Student: This site mixes arginines and lysines with acidic residues and exposed loop backbone. How does a helical minibinder hold on to so polar a surface?

Tutor: Water competes for every polar group, so charge pairing, hydrogen bonds and packing all need weighing. The target is UPF0235 protein BHV28_11130 from Tokpelaia. Every structure and binding effect here is computed from a predicted interface, not measured.

Student: These are the sequences.

Target: MFYREEKDGLTLFVRLTPKAAKDTIVGVEETGDGKSHLSVRIRAVPEDGKANKALIKFLAKEMKIPASAFQLAAGATARLKQLHISGHAGEIAQRFADKLK

Starting binder, which meets it through helices 1 and 4: SARAERFIEREVDDIRQLIEVSPALKGINADEAVEIARRDPKAAVEKILSLYDEIERKVEGASEKDRKYVEDFAREEIANLEAFRRRLQ

Folding the sequences together gives this model.
Amino acid sequence: MFYREEKDGLTLFVRLTPKAAKDTIVGVEETGDGKSHLSVRIRAVPEDGKANKALIKFLAKEMKIPASAFQLAAGATARLKQLHISGHAGEIAQRFADKLK
Amino acid sequence: SARAERFIEREVDDIRQLIEVSPALKGINADEAVEIARRDPKAAVEKILSLYDEIERKVEGASEKDRKYVEDFAREEIANLEAFRRRLQ
């Protein structure tokens, strides 16, 4: 599963591709070890946390969740990241499921 | 398998994006790995790993910033490919 429900929200597992031609949610993919993540492409460059900020802004817009609800929990300098999204975990999960249809 | 083919296609797309943003990597072509993956995913993985060896050699003369970006990218992708290779055995 590309996310984990928490008491105060949801942890999202994301694999980021920066410097892409277009901001897009590619879909759910597996890393070589078989674990699932949400694959996201972002136009922003990786330097100085720019891609991380753009990732949060993009996902917040797509899910209609305030950007302030997102926190980068792990993977600041890696492609594979964990984002914590504060709120009602079931509702957040449903928004991602609906978008991935 | 279709799952293995999708994994290889996505890894090739990663290399294409890396080439597009890294001038030192002009001339590297990953398309052959997609064709190989339809018949032999293990061979396709080996082809992609050899491409990363070539990529690392080509960036030795690039700026420190560009070289670091490519080397960090390659390190993560090599580990990803090695994990996938272990699952094919």

What does R10Q do? In helix 1, the binder's Arg10 packs against target Glu29 and forms a salt bridge with it.

Tutor: Predicted affinity rises, making this the best design so far. Gln10 still rests on Glu29 and adds a hydrogen bond to the backbone of target Glu30, which may be worth more than the exposed salt bridge.

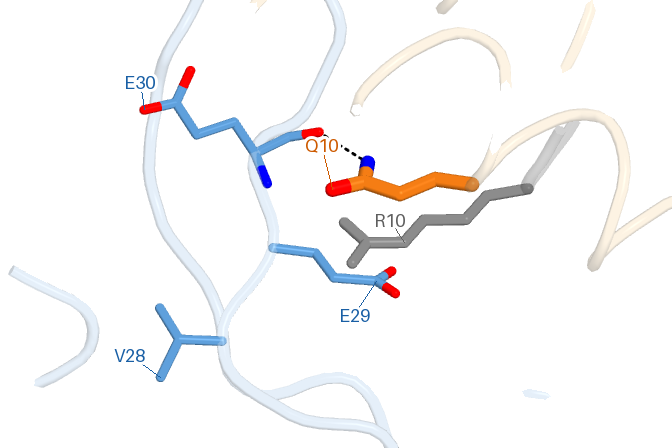
R10Q near target Glu29 and Glu30, with the old side chain gray, the new one orange and target residues blue. These views use one predicted model apiece and draw its polar contacts as dashes; some don't hold up in repeat predictions, and the text doesn't count them.

Student: And adding E77P? Binder Glu77, in helix 4, forms salt bridges with target Arg15 and Arg79.

Tutor: This mutant scores far above R10Q alone, so the proline stays. Pro77 hardly meets either arginine, but binder Glu11 now pairs with Arg15, and binder Gln17 reaches target Thr17 and the Lys19 backbone. Other contacts are lost, so the cause is unclear. Proline tends to bend helices and might reseat this one.

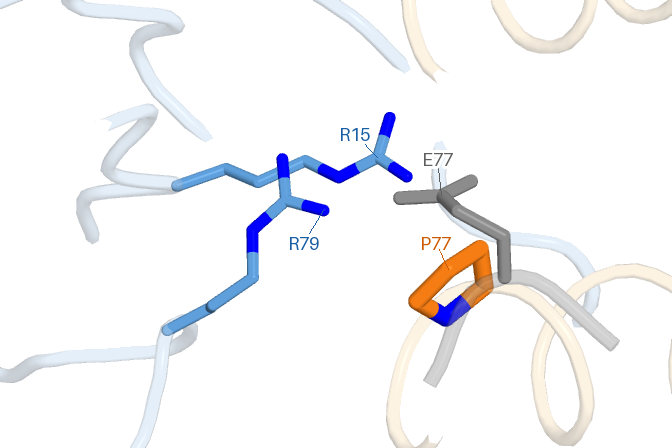
E77P with target Arg15 and Arg79.

Student: What about Q17E, at that helix 1 glutamine touching target Thr17 and the Lys19 backbone?

Tutor: The calculation strongly disfavors it. Glu17 gives up those contacts for a salt bridge with target Arg41, packing on Ala20 and a hydrogen bond to the Ala21 backbone. The acid probably pulls away from a spot that suits the neutral amide.

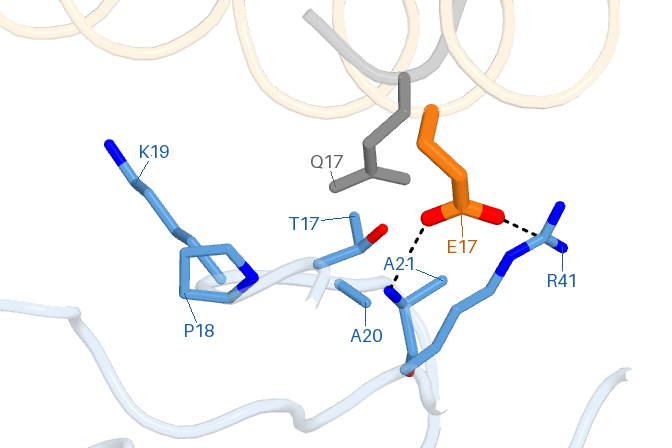
Q17E with target Thr17, Lys19, Ala20, Ala21 and Arg41.

Student: E76D shortens an acid in helix 4. Binder Glu76 lies against target Arg15, Arg79 and Leu80, pairing with both arginines.

Tutor: Predicted affinity falls sharply. Asp76 still pairs with Arg15 and touches Arg79, but loses the Arg79 salt bridge and the packing on Arg15 and Leu80. Glutamate's extra methylene seems to supply needed reach and surface.

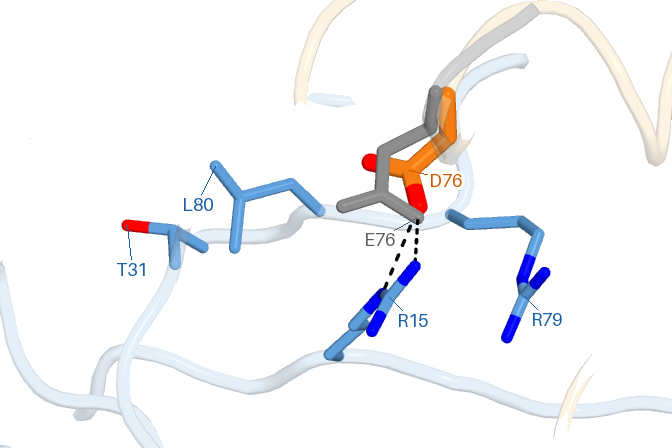
E76D among target Arg15, Thr31, Arg79 and Leu80.

Student: How does D13R fare? Binder Asp13, in helix 1, only grazes target Arg41.

Tutor: It scores below the best design so far. Arg13 forms a salt bridge with target Glu29 but also comes close to Arg41, and repulsion plausibly outweighs the new pairing.

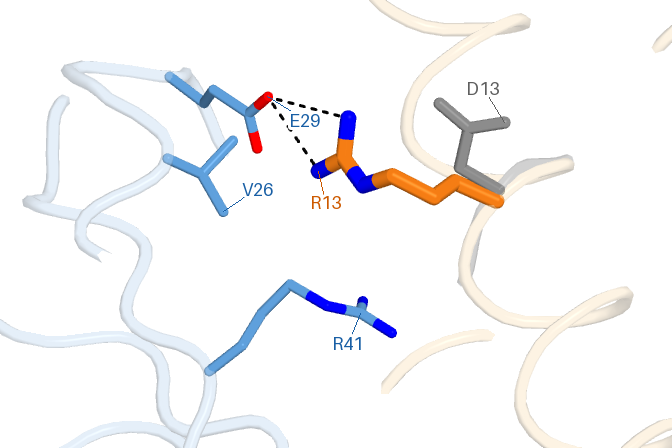
D13R with target Val26, Glu29 and Arg41.

Student: And N80R, in helix 4, where binder Asn80 sits against target Thr31?

Tutor: It is heavily disfavored, and the prediction finds no reliable placement for the binder. There are no new contacts to interpret, though a long cation may fit poorly here.

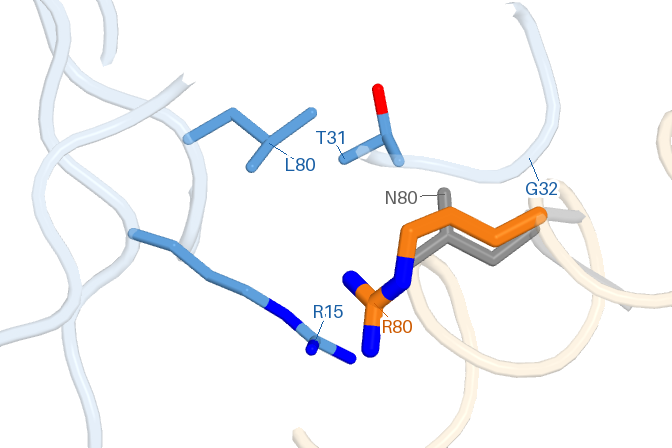
N80R laid onto the earlier design's pose, near target Arg15, Thr31, Gly32 and Leu80.

Student: F73L exchanges a helix 4 ring for a branched chain. Binder Phe73 packs against target Arg79.

Tutor: That brings a steep fall in predicted affinity. Leu73 touches target Pro18 and Arg79, and its backbone hydrogen-bonds to Arg79, but binder Glu76 loses its salt bridge to that arginine. The contacts alone don't explain the drop; a flat ring may suit this surface better.

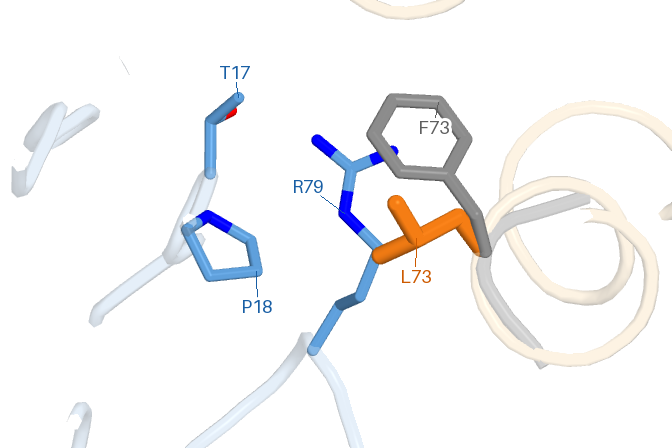
F73L with target Thr17, Pro18 and Arg79.

Student: What of Y69F? Binder Tyr69, also in helix 4, rests on target Lys19 and Pro46.

Tutor: The calculation favors it, and it joins R10Q and E77P. Phe69 keeps the same partners, while binder Phe73 gains target Thr17 and Pro18, and binder Gln17 gains Arg41. Gln17's bond to the Lys19 backbone and binder Glu76's bridge to Arg79 disappear. Removing the hydroxyl perhaps lets the rings settle more snugly.

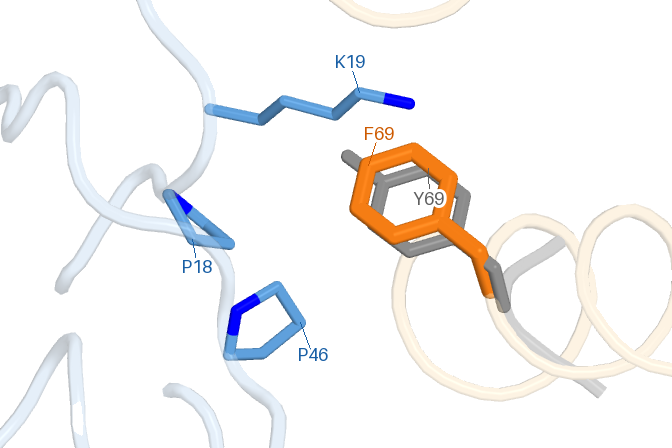
Y69F with target Pro18, Lys19 and Pro46.

Student: Then Q10K? Binder Gln10 touches target Glu29 and hydrogen-bonds to the Glu30 backbone.

Tutor: The mutant scores far below the best design so far. Lys10 touches Glu29 with neither a salt bridge nor the backbone bond, and binder Gln17 and Glu76 lose some packing. Since glutamine also outscores arginine, that bond seems more useful than positive charge.

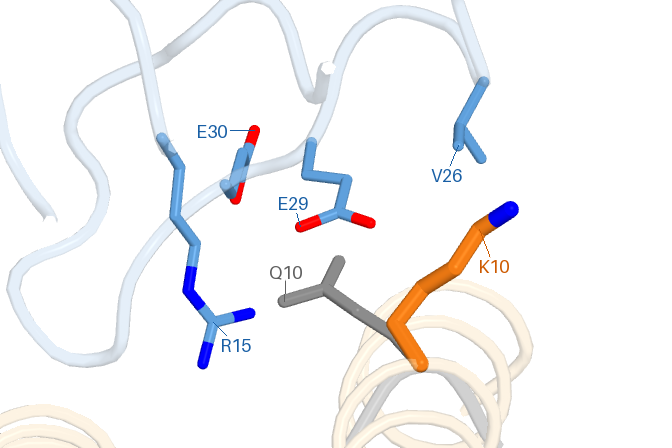
Q10K with target Arg15, Val26, Glu29 and Glu30.

Student: What happens with V21Y? Binder Val21, in helix 1, just brushes target Lys19.

Tutor: Predicted affinity drops a long way. Tyr21 does pack against Lys19, but binder Glu76 loses its packing on target Arg15. The larger side chain may nudge the binder out of position.

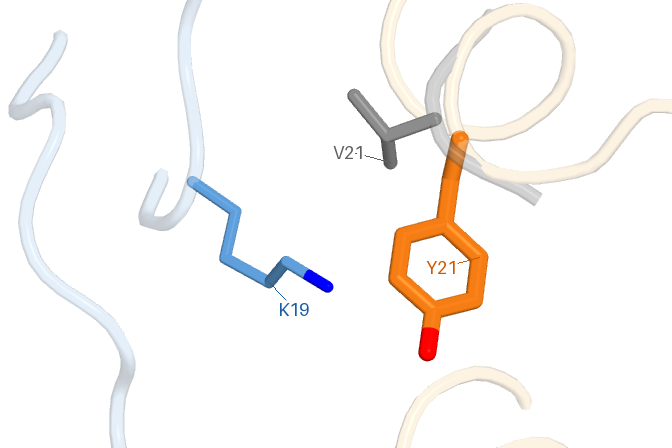
V21Y beside target Lys19.

Student: And A83K? Binder Ala83, in helix 4, lies against target Gly32.

Tutor: It is strongly disfavored. Lys83 makes no consistent contact with the target. Glycine allows a close approach to the backbone, which a methyl group probably exploits better than a long, charged chain.

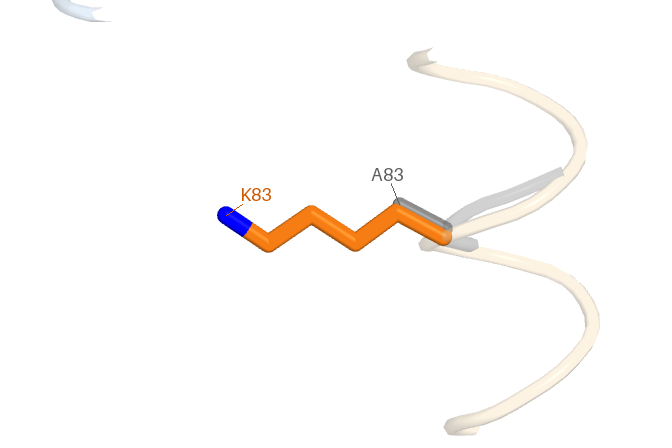
A83K, with the old binder laid onto the new pose.

Student: What does E76D do with Phe69 present? Binder Glu76 still packs on target Arg15, Arg79 and Leu80, but pairs only with Arg15.

Tutor: Again it scores far lower. Asp76 keeps that salt bridge and touches Arg79, yet loses the packing on Arg15 and Leu80. With the pairing unchanged, this points more clearly to side-chain length.

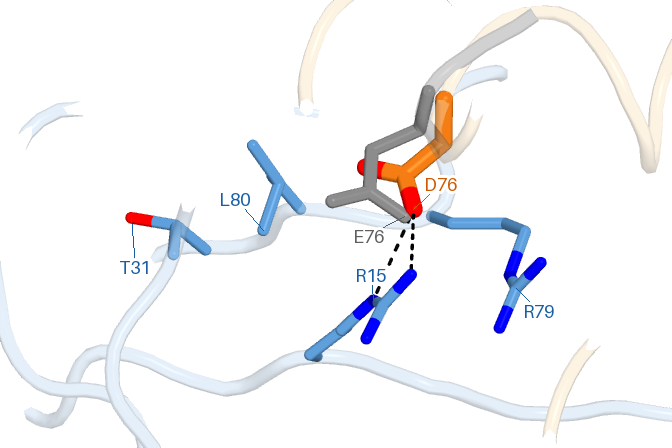
E76D in the Phe69 design, among target Arg15, Thr31, Arg79 and Leu80.

Student: How about Q17D? Binder Gln17 currently packs against target Thr17 and Arg41.

Tutor: The fall in predicted affinity is large. Asp17 forms a salt bridge with Arg41 but leaves Thr17, and binder Asn80 loses a hydrogen bond to the target's Gly32 backbone. Both acids trade Thr17 for Arg41, apparently a poor exchange.

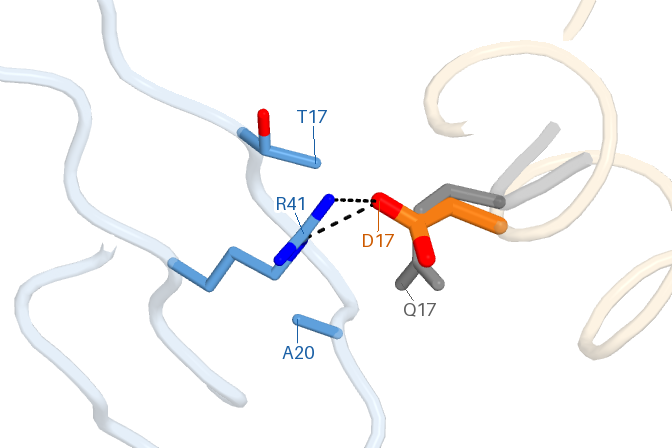
Q17D with target Thr17, Ala20 and Arg41.

Student: And N80F? Binder Asn80 has that bond to target Gly32, along with its packing on Thr31.

Tutor: The calculation disfavors it by a wide margin and, as with arginine, yields no trustworthy pose. Both replacements are bulky, which suggests a tight space suited to a small polar residue.

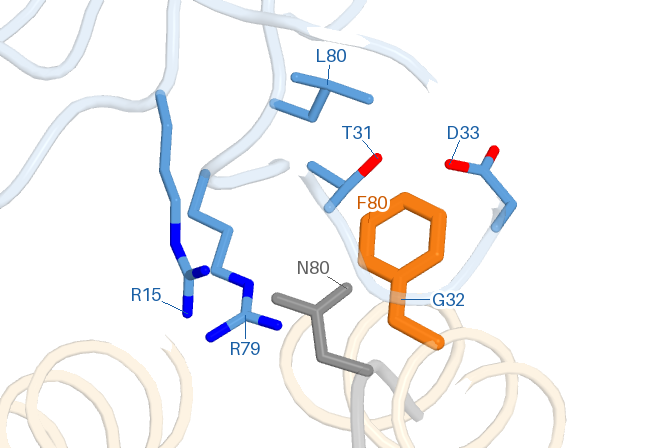
N80F near target Arg15, Thr31, Gly32, Asp33 and Leu80.

Student: E76R reverses the charge of binder Glu76, which pairs with target Arg15 and also lies against Arg79 and Leu80. What follows?

Tutor: It scores far below the best design so far, and the binder's position becomes uncertain. Placing a cation beside the target's arginines likely turns attraction into repulsion.

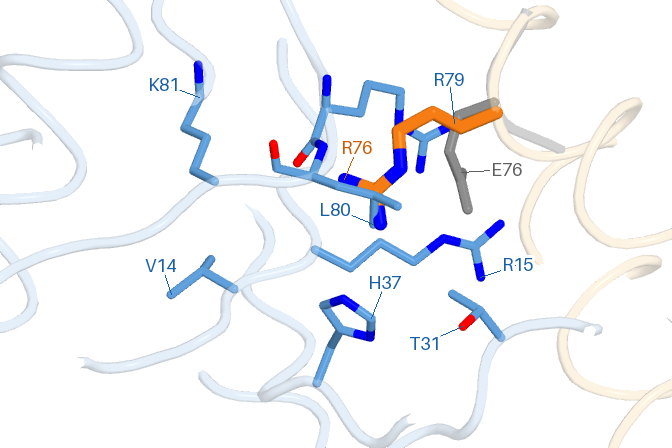
E76R laid onto the earlier design's pose, near target Arg15, Thr31, Arg79 and Leu80.

Student: What about F73Y? Binder Phe73 covers target Thr17, Pro18 and Arg79, and its backbone hydrogen-bonds to Arg79.

Tutor: Predicted affinity is about level, so phenylalanine stays. Tyr73 keeps all those contacts, while binder Gln17 shifts from target Arg41 to Lys19 and Ala20, and binder Asn80 loses its Gly32 bond. Taken with the leucine mutant, this suggests the ring matters and the hydroxyl is tolerated.

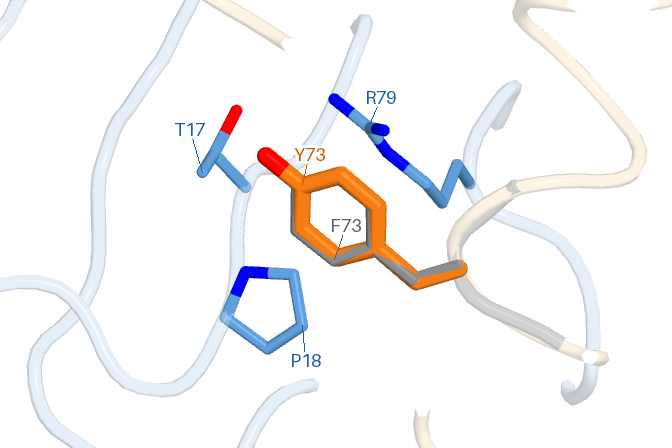
F73Y with target Thr17, Pro18 and Arg79.

Student: So which design is best overall?

Tutor: R10Q+E77P+Y69F, which scores far above the starting binder and has a confidently predicted interface.

Its sequence is: SARAERFIEQEVDDIRQLIEVSPALKGINADEAVEIARRDPKAAVEKILSLYDEIERKVEGASEKDRKFVEDFAREPIANLEAFRRRLQ

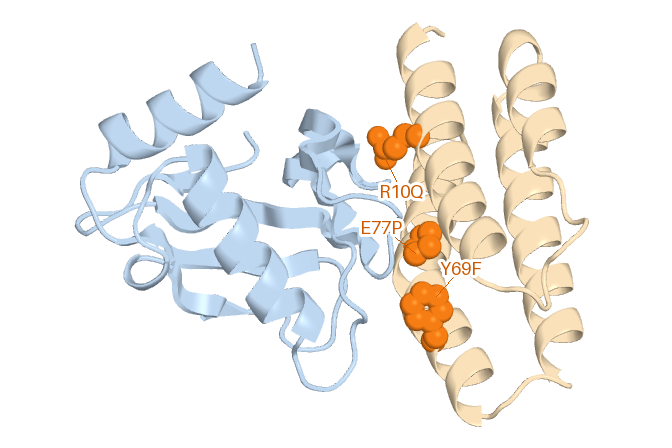
The whole final complex, target pale blue and binder pale orange, with side chains that differ from the start as orange spheres.

Student: What does this target want from a binder?

Tutor: On helix 1, the predictions favor neutral amides: Gln10 at target Glu29 and the Glu30 backbone, and Gln17 against target Thr17 and Arg41. Binder Glu11 and Asp14 pair with target Arg15, and Asp14 also with Arg79, though neither is swapped here.

On helix 4, they favor Phe69 over target Lys19 and Pro46, an aromatic ring at 73 over target Thr17, Pro18 and Arg79, a full-length glutamate at 76 against target Arg15, and proline over glutamate at 77. Compact Asn80 and Ala83 fit the target's Thr31 and Gly32 turn, which binder Phe7, Phe84 and Arg87 also touch.

They disfavor bulk at binder positions 21, 80 and 83, positive charge at 10, 13 and 76, acids at 17, leucine at 73 and a shortened acid at 76. Adding a salt bridge is not enough on this charged surface: predicted affinity seems to depend more on close fit.